Scientist: What surface does this minibinder cover on its target, the gp53-like domain-containing protein from Megamonas funiformis?

The target sequence is: MCCYRILIISLGSNIGKLESNEYGYYWKLHNGIIMQFITGKSDASGFDKIQKIKYPIPFNNKIIGISISTWANGSRPAVADVIYQEITHTLTDITVLRNQREDIFESVAPRIILIGY

The 72-residue starting binder is: GKPPKGQRYTFYLNGETLTFTDDEAPAVEKEFEEMLKKYGDSKDEKIRKKIELLAFALIMYKMRKLQDKYLN

Backbone model:
Amino acid sequence: MCCYRILIISLGSNIGKLESNEYGYYWKLHNGIIMQFITGKSDASGFDKIQKIKYPIPFNNKIIGISISTWANGSRPAVADVIYQEITHTLTDITVLRNQREDIFESVAPRIILIGY
Amino acid sequence: GKPPKGQRYTFYLNGETLTFTDDEAPAVEKEFEEMLKKYGDSKDEKIRKKIELLAFALIMYKMRKLQDKYLN
Repeated sequence: MCCYRILIISLGSNIGKLESNEYGYYWKLHNGIIMQFITGKSDASGFDKIQKIKYPIPFNNKIIGISISTWANGSRPAVADVIYQEITHTLTDITVLRNQREDIFESVAPRIILIGY
Repeated sequence: GKPPKGQRYTFYLNGETLTFTDDEAPAVEKEFEEMLKKYGDSKDEKIRKKIELLAFALIMYKMRKLQDKYLN
């Protein structure tokens, strides 16, 4: 069975407690899957800003999938025009680049969900 | 021109990438449903990877929308 059915079963019937620390939120599921939820630092200056973002807990073996969105506190046009792109990742951190087509100085942040084990 | 409506999301699964905005999400869901209906039992690895990427992206998208609604 494909990856998405494993995710549905994990989310629906095998959810551990949502835990948190200074770096964000995480779920350690009984089947060994770890899901982590992170909001990176707001940035509003310069082009091509790079952030190295530590996960709440390390992954043990592998990251399976990553979701990144551009977030702002409040309504801001930049959430549609700024892309945070994954440059690289390890079992402990992810590095993202703020990428945009034109000069956008509005304050936005990357919101990241990682799933792995 | 005008930016697309809503947030832009990028999803990474096993070296594959998918990106879409909130306005594009209904079309992505339709594509997933059509792929699953037509090719759900396919053993072709390329087709399986596409279905898995769509499923992953849509599940994570819906989870993010629920998070935005209830948790901030």

Colleague: It covers the edge and largely hydrophobic face of a beta sheet, plus a neighbouring helix. The binder's first strand pairs with the target backbone at Ile66 and Ile68, while its second helix lies across the face. Every structure and binding outcome here is predicted from a model of the interface, not measured.

Scientist: The first candidate changes binder Pro4 to Val and Ala55 to Gly. What happens?

Colleague: Predicted binding is about the same, so the start remains our working design. Val4, in a loop, gains contact with target Ala80, while helix residue Gly55, lacking a methyl group, nearly loses target Tyr4. The effects may offset each other.

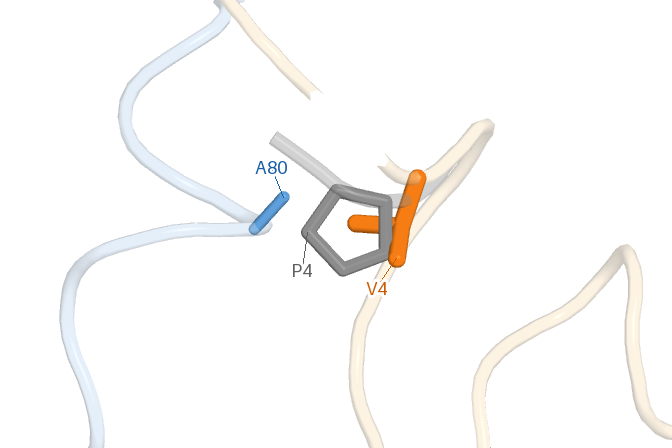
Pro4 to Val beside target Ala80, with the old side chain gray, the new one orange and the target blue. In every panel, a dashed line is a polar contact in that particular model; a bond that most other predictions lack is treated as absent in the text.

Scientist: What about Gly6 to Lys with Tyr12 to Thr?

Colleague: That is expected to be a weaker binder. Loop residue Gly6 only grazes target Ala80, but strand residue Tyr12 lies against target Ile66, Ile68 and Glu86 and hydrogen-bonds to the Glu86 backbone. Threonine may be too short for that job, though there is no reliable structure to check.

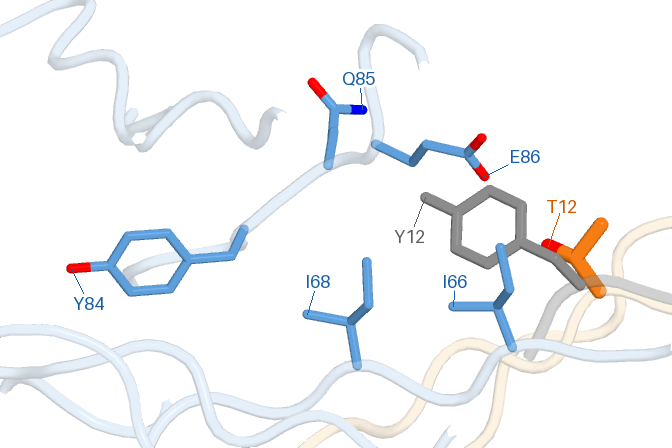
Tyr12 to Thr, with target Ile66, Ile68 and Glu86.

Scientist: And Met63 to Phe with Gln67 to Phe, in the second helix?

Colleague: A stronger binder is expected, and both mutations enter the working design. Phe63 keeps methionine's contacts with target Trp27, Met35 and Phe37, though not Leu11. Where Gln67 hardly reached the target, Phe67 rests against Trp27 and Phe37. Aromatic rings plausibly suit this aromatic patch, but neither mutation can take sole credit.

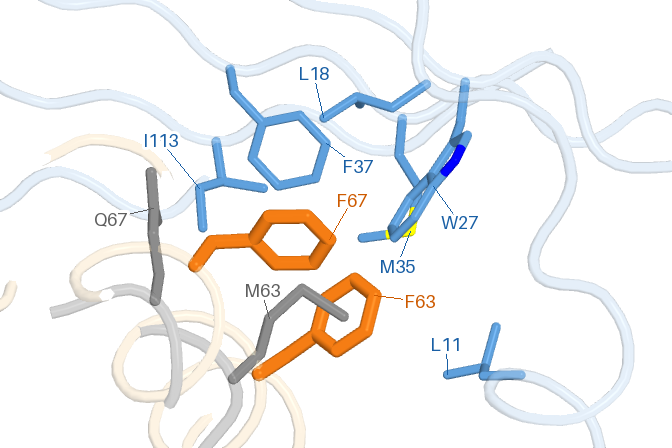
Met63 to Phe and Gln67 to Phe, with target Trp27, Met35 and Phe37.

Scientist: How does Phe56 to Leu with Asp68 to Met fare?

Colleague: It is predicted to bind more weakly. In the working design, these helix residues offer a ring against target Gly65, Ile66 and Ile115 and a salt bridge to target Arg111. Leucine is smaller and methionine uncharged, so either could be responsible; their new placement is uncertain.

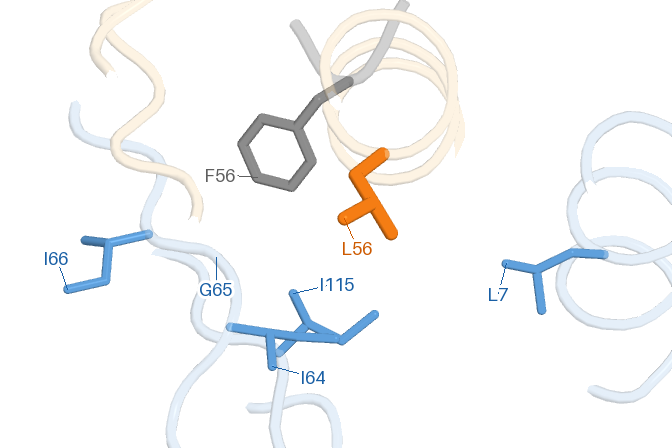
Phe56 to Leu, with target Gly65, Ile66 and Ile115.

Scientist: Suppose we take Phe11 to Tyr and Phe56 to Asn?

Colleague: Again the expectation is a weaker binder, with no dependable model of the complex. Strand residue Phe11, which touches target Ser67, gains a hydroxyl, while binder position 56 becomes small and polar. Asparagine probably suits that hydrophobic site poorly, but its effect is not isolated.

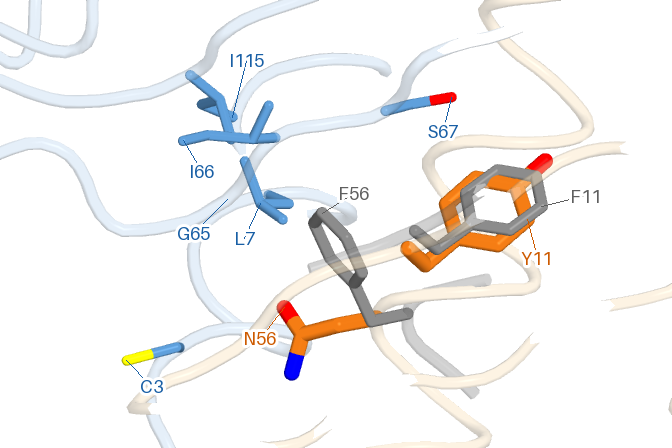
Phe56 to Asn and Phe11 to Tyr, with target Ile66, Ser67 and Ile115.

Scientist: What of the loop mutations Gly6 to Arg and Asn72 to Gln?

Colleague: This candidate is expected to be a stronger binder and becomes the working design. Both old residues only brushed the target. Now Arg6 contacts target Ala80, and Gln72 uses its backbone to hydrogen-bond with target Tyr25 and Arg111. Securing both ends may outweigh the backbone bonds that binder Arg8 loses to target Thr70 and Val79.

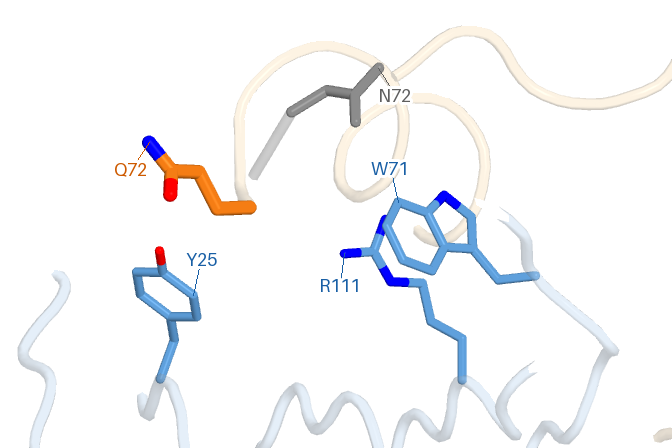
Asn72 to Gln, with target Tyr25, Trp71 and Arg111.

Scientist: Next, Tyr12 to His with Phe63 to Gln?

Colleague: A much weaker binder is expected. Tyr12 spanned target Ile66, Ile68 and Glu86, and Phe63 sat among target Leu11, Trp27, Met35 and Phe37. Smaller, more polar replacements may undermine strand and helix contacts together, although the candidate cannot be placed with confidence.

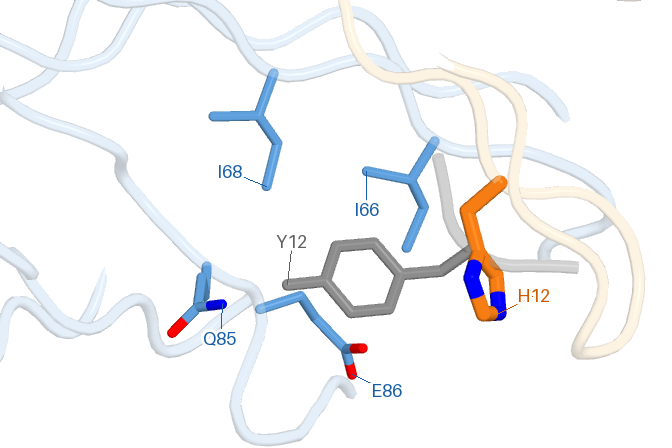
Tyr12 to His, with target Ile66, Ile68 and Glu86.

Scientist: And Arg8 to Leu with Gln72 to Met?

Colleague: That pair gives a weaker predicted binder. On the strand, Leu8 touches target Ile83 as arginine did. Met72 keeps the backbone bond to target Arg111 but loses the one to Tyr25. This small difference does not clearly explain the result.

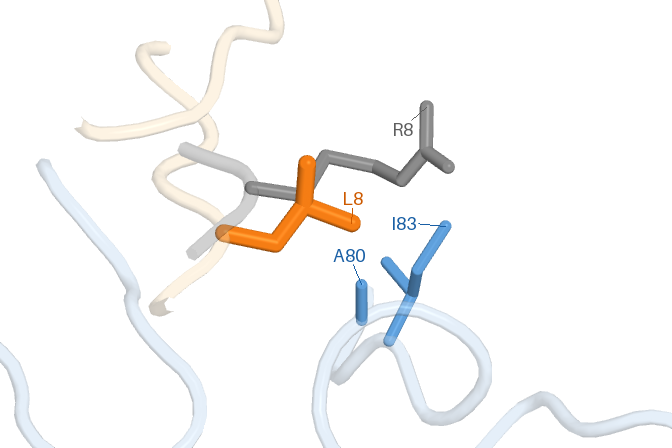
Arg8 to Leu, with target Ala80 and Ile83.

Scientist: What does Arg64 to His do alone?

Colleague: It is expected to make a much stronger binder, and it joins the working design. Arg64, on the helix, hydrogen-bonded to target Ser69 but held its positive charge near target Arg111. His64 bonds to both Ser67 and Ser69 and fits against Ile68 and Ile113. Being shorter and mostly neutral, it probably relieves repulsion while matching the serine hydroxyls. Binder Arg8 also regains backbone pairing with target Thr70.

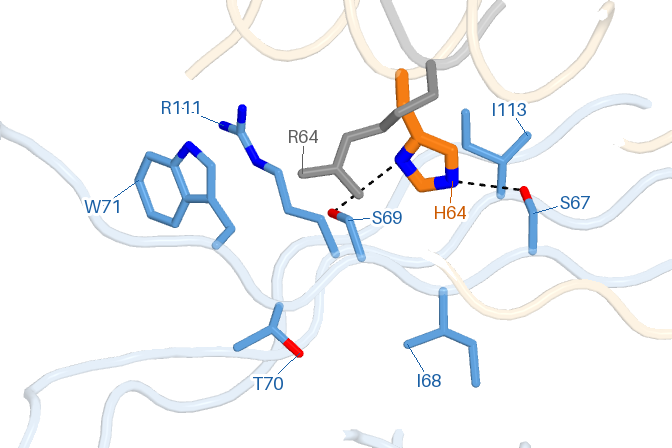
Arg64 to His, with target Ser67, Ser69, Arg111 and Ile113.

Scientist: How about Leu71 to Tyr and Gln72 to Glu, in the tail?

Colleague: Expected binding hardly changes, so neither is kept. Tyr71 trades leucine's contacts with target Leu18 and Phe37 for contact and a hydrogen bond with Ile15. Glu72 loses the backbone bonds to target Tyr25 and Arg111. Gains and losses may balance.

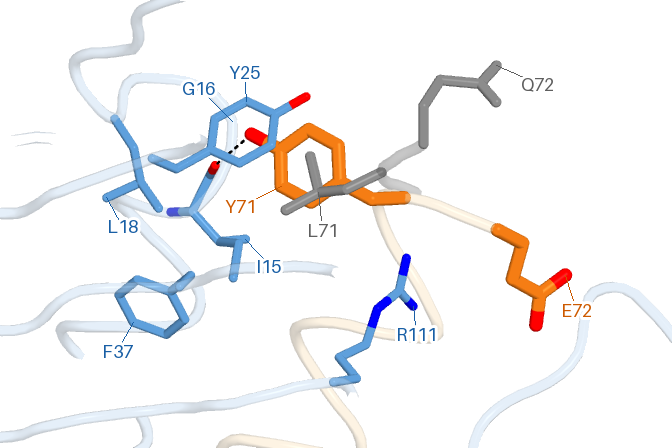
Leu71 to Tyr and Gln72 to Glu, with target Ile15, Leu18, Tyr25 and Arg111.

Scientist: What follows from Phe56 to Leu with Phe63 to Tyr?

Colleague: The prediction is a weaker binder. Tyr63 keeps the ring's contacts and adds a hydrogen bond to the target Leu11 backbone. Leu56, however, leaves target Gly65, Ile66 and Ile115 for Tyr4 and Leu7. Every replacement of Phe56 so far accompanies weaker predicted binding, suggesting that its ring matters.

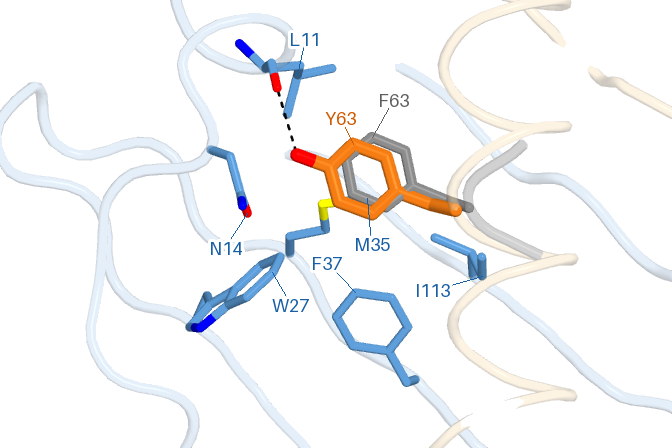
Phe63 to Tyr, with target Leu11, Trp27, Met35 and Phe37.

Scientist: And Arg8 to Ala by itself?

Colleague: It is expected to bind about equally well, and the working design stays. Ala8 gives up contacts with target Ala80 and Ile83 but preserves backbone pairing with Thr70. The long side chain therefore seems dispensable.

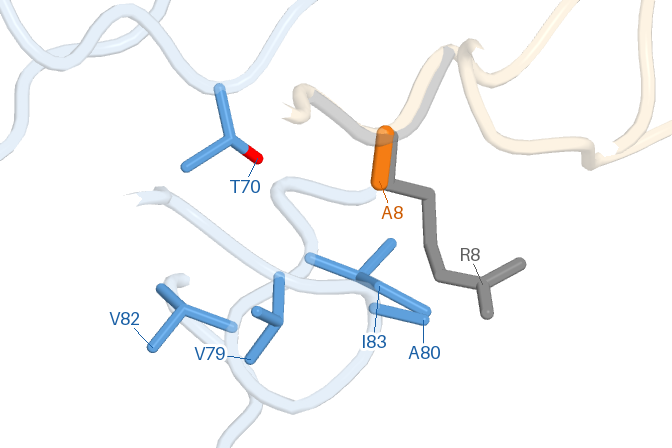
Arg8 to Ala, with target Thr70, Ala80 and Ile83.

Scientist: What about Tyr9 to Leu with Gln72 to Leu?

Colleague: Neither a stronger nor a weaker binder is expected, so these are not carried forward. Strand residue Leu9 still touches target Ser69, and Leu72 retains the bonds to target Tyr25 and Arg111. Those use the binder's backbone, which may explain the tolerance.

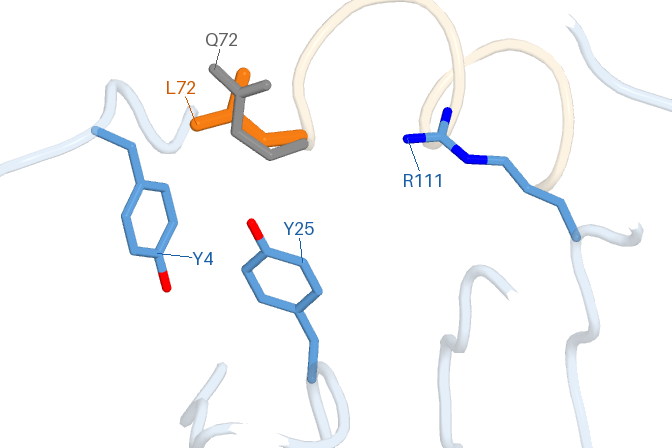
Gln72 to Leu, with target Tyr25 and Arg111.

Scientist: And Tyr9 to Phe with Phe63 to Tyr?

Colleague: Predicted binding stays level, leaving the working design unchanged. Phe9 keeps the contact with target Ser69, while Tyr63 holds target Leu11 and Met35 but loses Trp27 and Phe37. Tyrosine seems acceptable here, which points toward Leu56 as the liability in their earlier pairing.

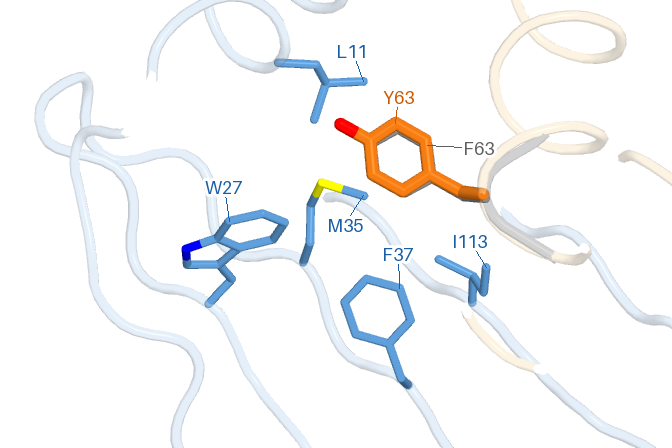
Phe63 to Tyr, with target Leu11, Trp27, Met35 and Phe37.

Scientist: How does Thr10 to Ser with Leu71 to Lys turn out?

Colleague: It is expected to be a weaker binder. Ser10 maintains backbone pairing with target Ile68, though serine generally favors strands less. Lys71 loses leucine's packing against target Leu18, Tyr25 and Phe37, and binder Tyr70 takes over part of it. A charge may fit that patch poorly, but either mutation could contribute.

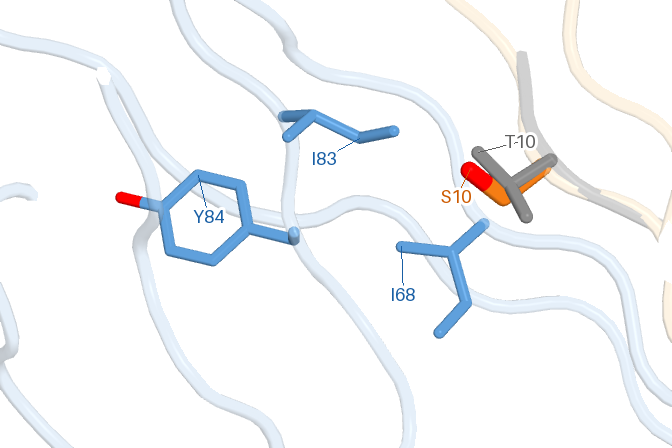
Thr10 to Ser, with target Ile68, Ile83 and Tyr84.

Scientist: What about Arg8 to Lys with Glu52 to Trp?

Colleague: A comparable binder is expected, and neither mutation is adopted. Lys8 preserves arginine's hydrogen bonds to target Thr70 and Ala80. On the helix, Glu52 touched target Cys2, whereas Trp52 finds no lasting partner, so its bulk appears to add nothing.

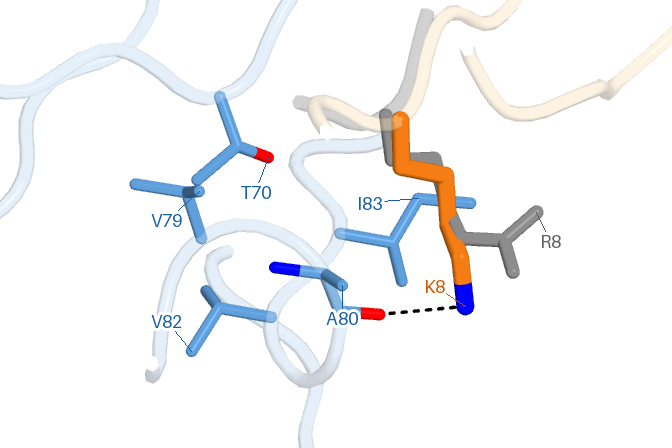
Arg8 to Lys, with target Thr70, Ala80 and Ile83.

Scientist: Which design comes out best overall?

Colleague: The one carrying Gly6 to Arg, Met63 to Phe, Arg64 to His, Gln67 to Phe and Asn72 to Gln. It is expected to be a much stronger binder than the start, and its interface is modelled with confidence.

Its sequence is: GKPPKRQRYTFYLNGETLTFTDDEAPAVEKEFEEMLKKYGDSKDEKIRKKIELLAFALIMYKFHKLFDKYLQ

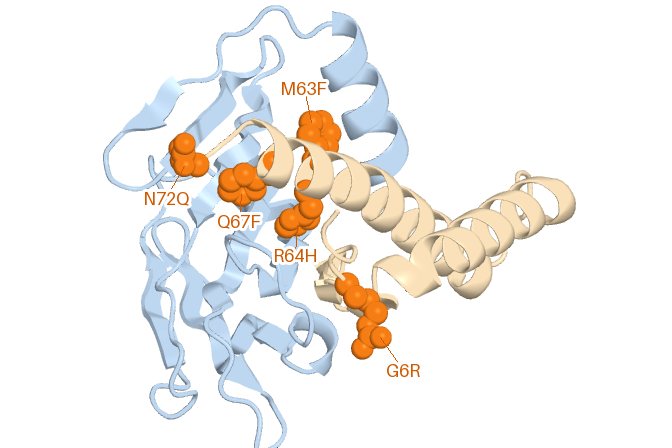
The final complex, with the target pale blue, the binder pale orange and the mutated side chains as orange spheres.

Scientist: So what does this target want from a binder?

Colleague: The predictions favor a strand whose backbone at positions 8, 10 and 12 pairs with target Thr70, Ile68 and Ile66, with binder Tyr12 reaching target Glu86. On the helix, they favor aromatic rings at 56, against target Ile66 and Ile115, and at 63 and 67, around target Phe37. Binder position 64 has the clearest evidence, preferring a compact hydrogen-bonding histidine beside target Ser67 and Ser69.

Paired mutations give less certain support to binder Arg6 and Gln72, an acidic Asp68 and a hydrophobic Leu71. Binder positions 8 and 9 tolerate some variety. The predictions argue against smaller or strongly polar replacements at binder positions 12, 56 and 63, and against a positive charge at 64, next to target Arg111.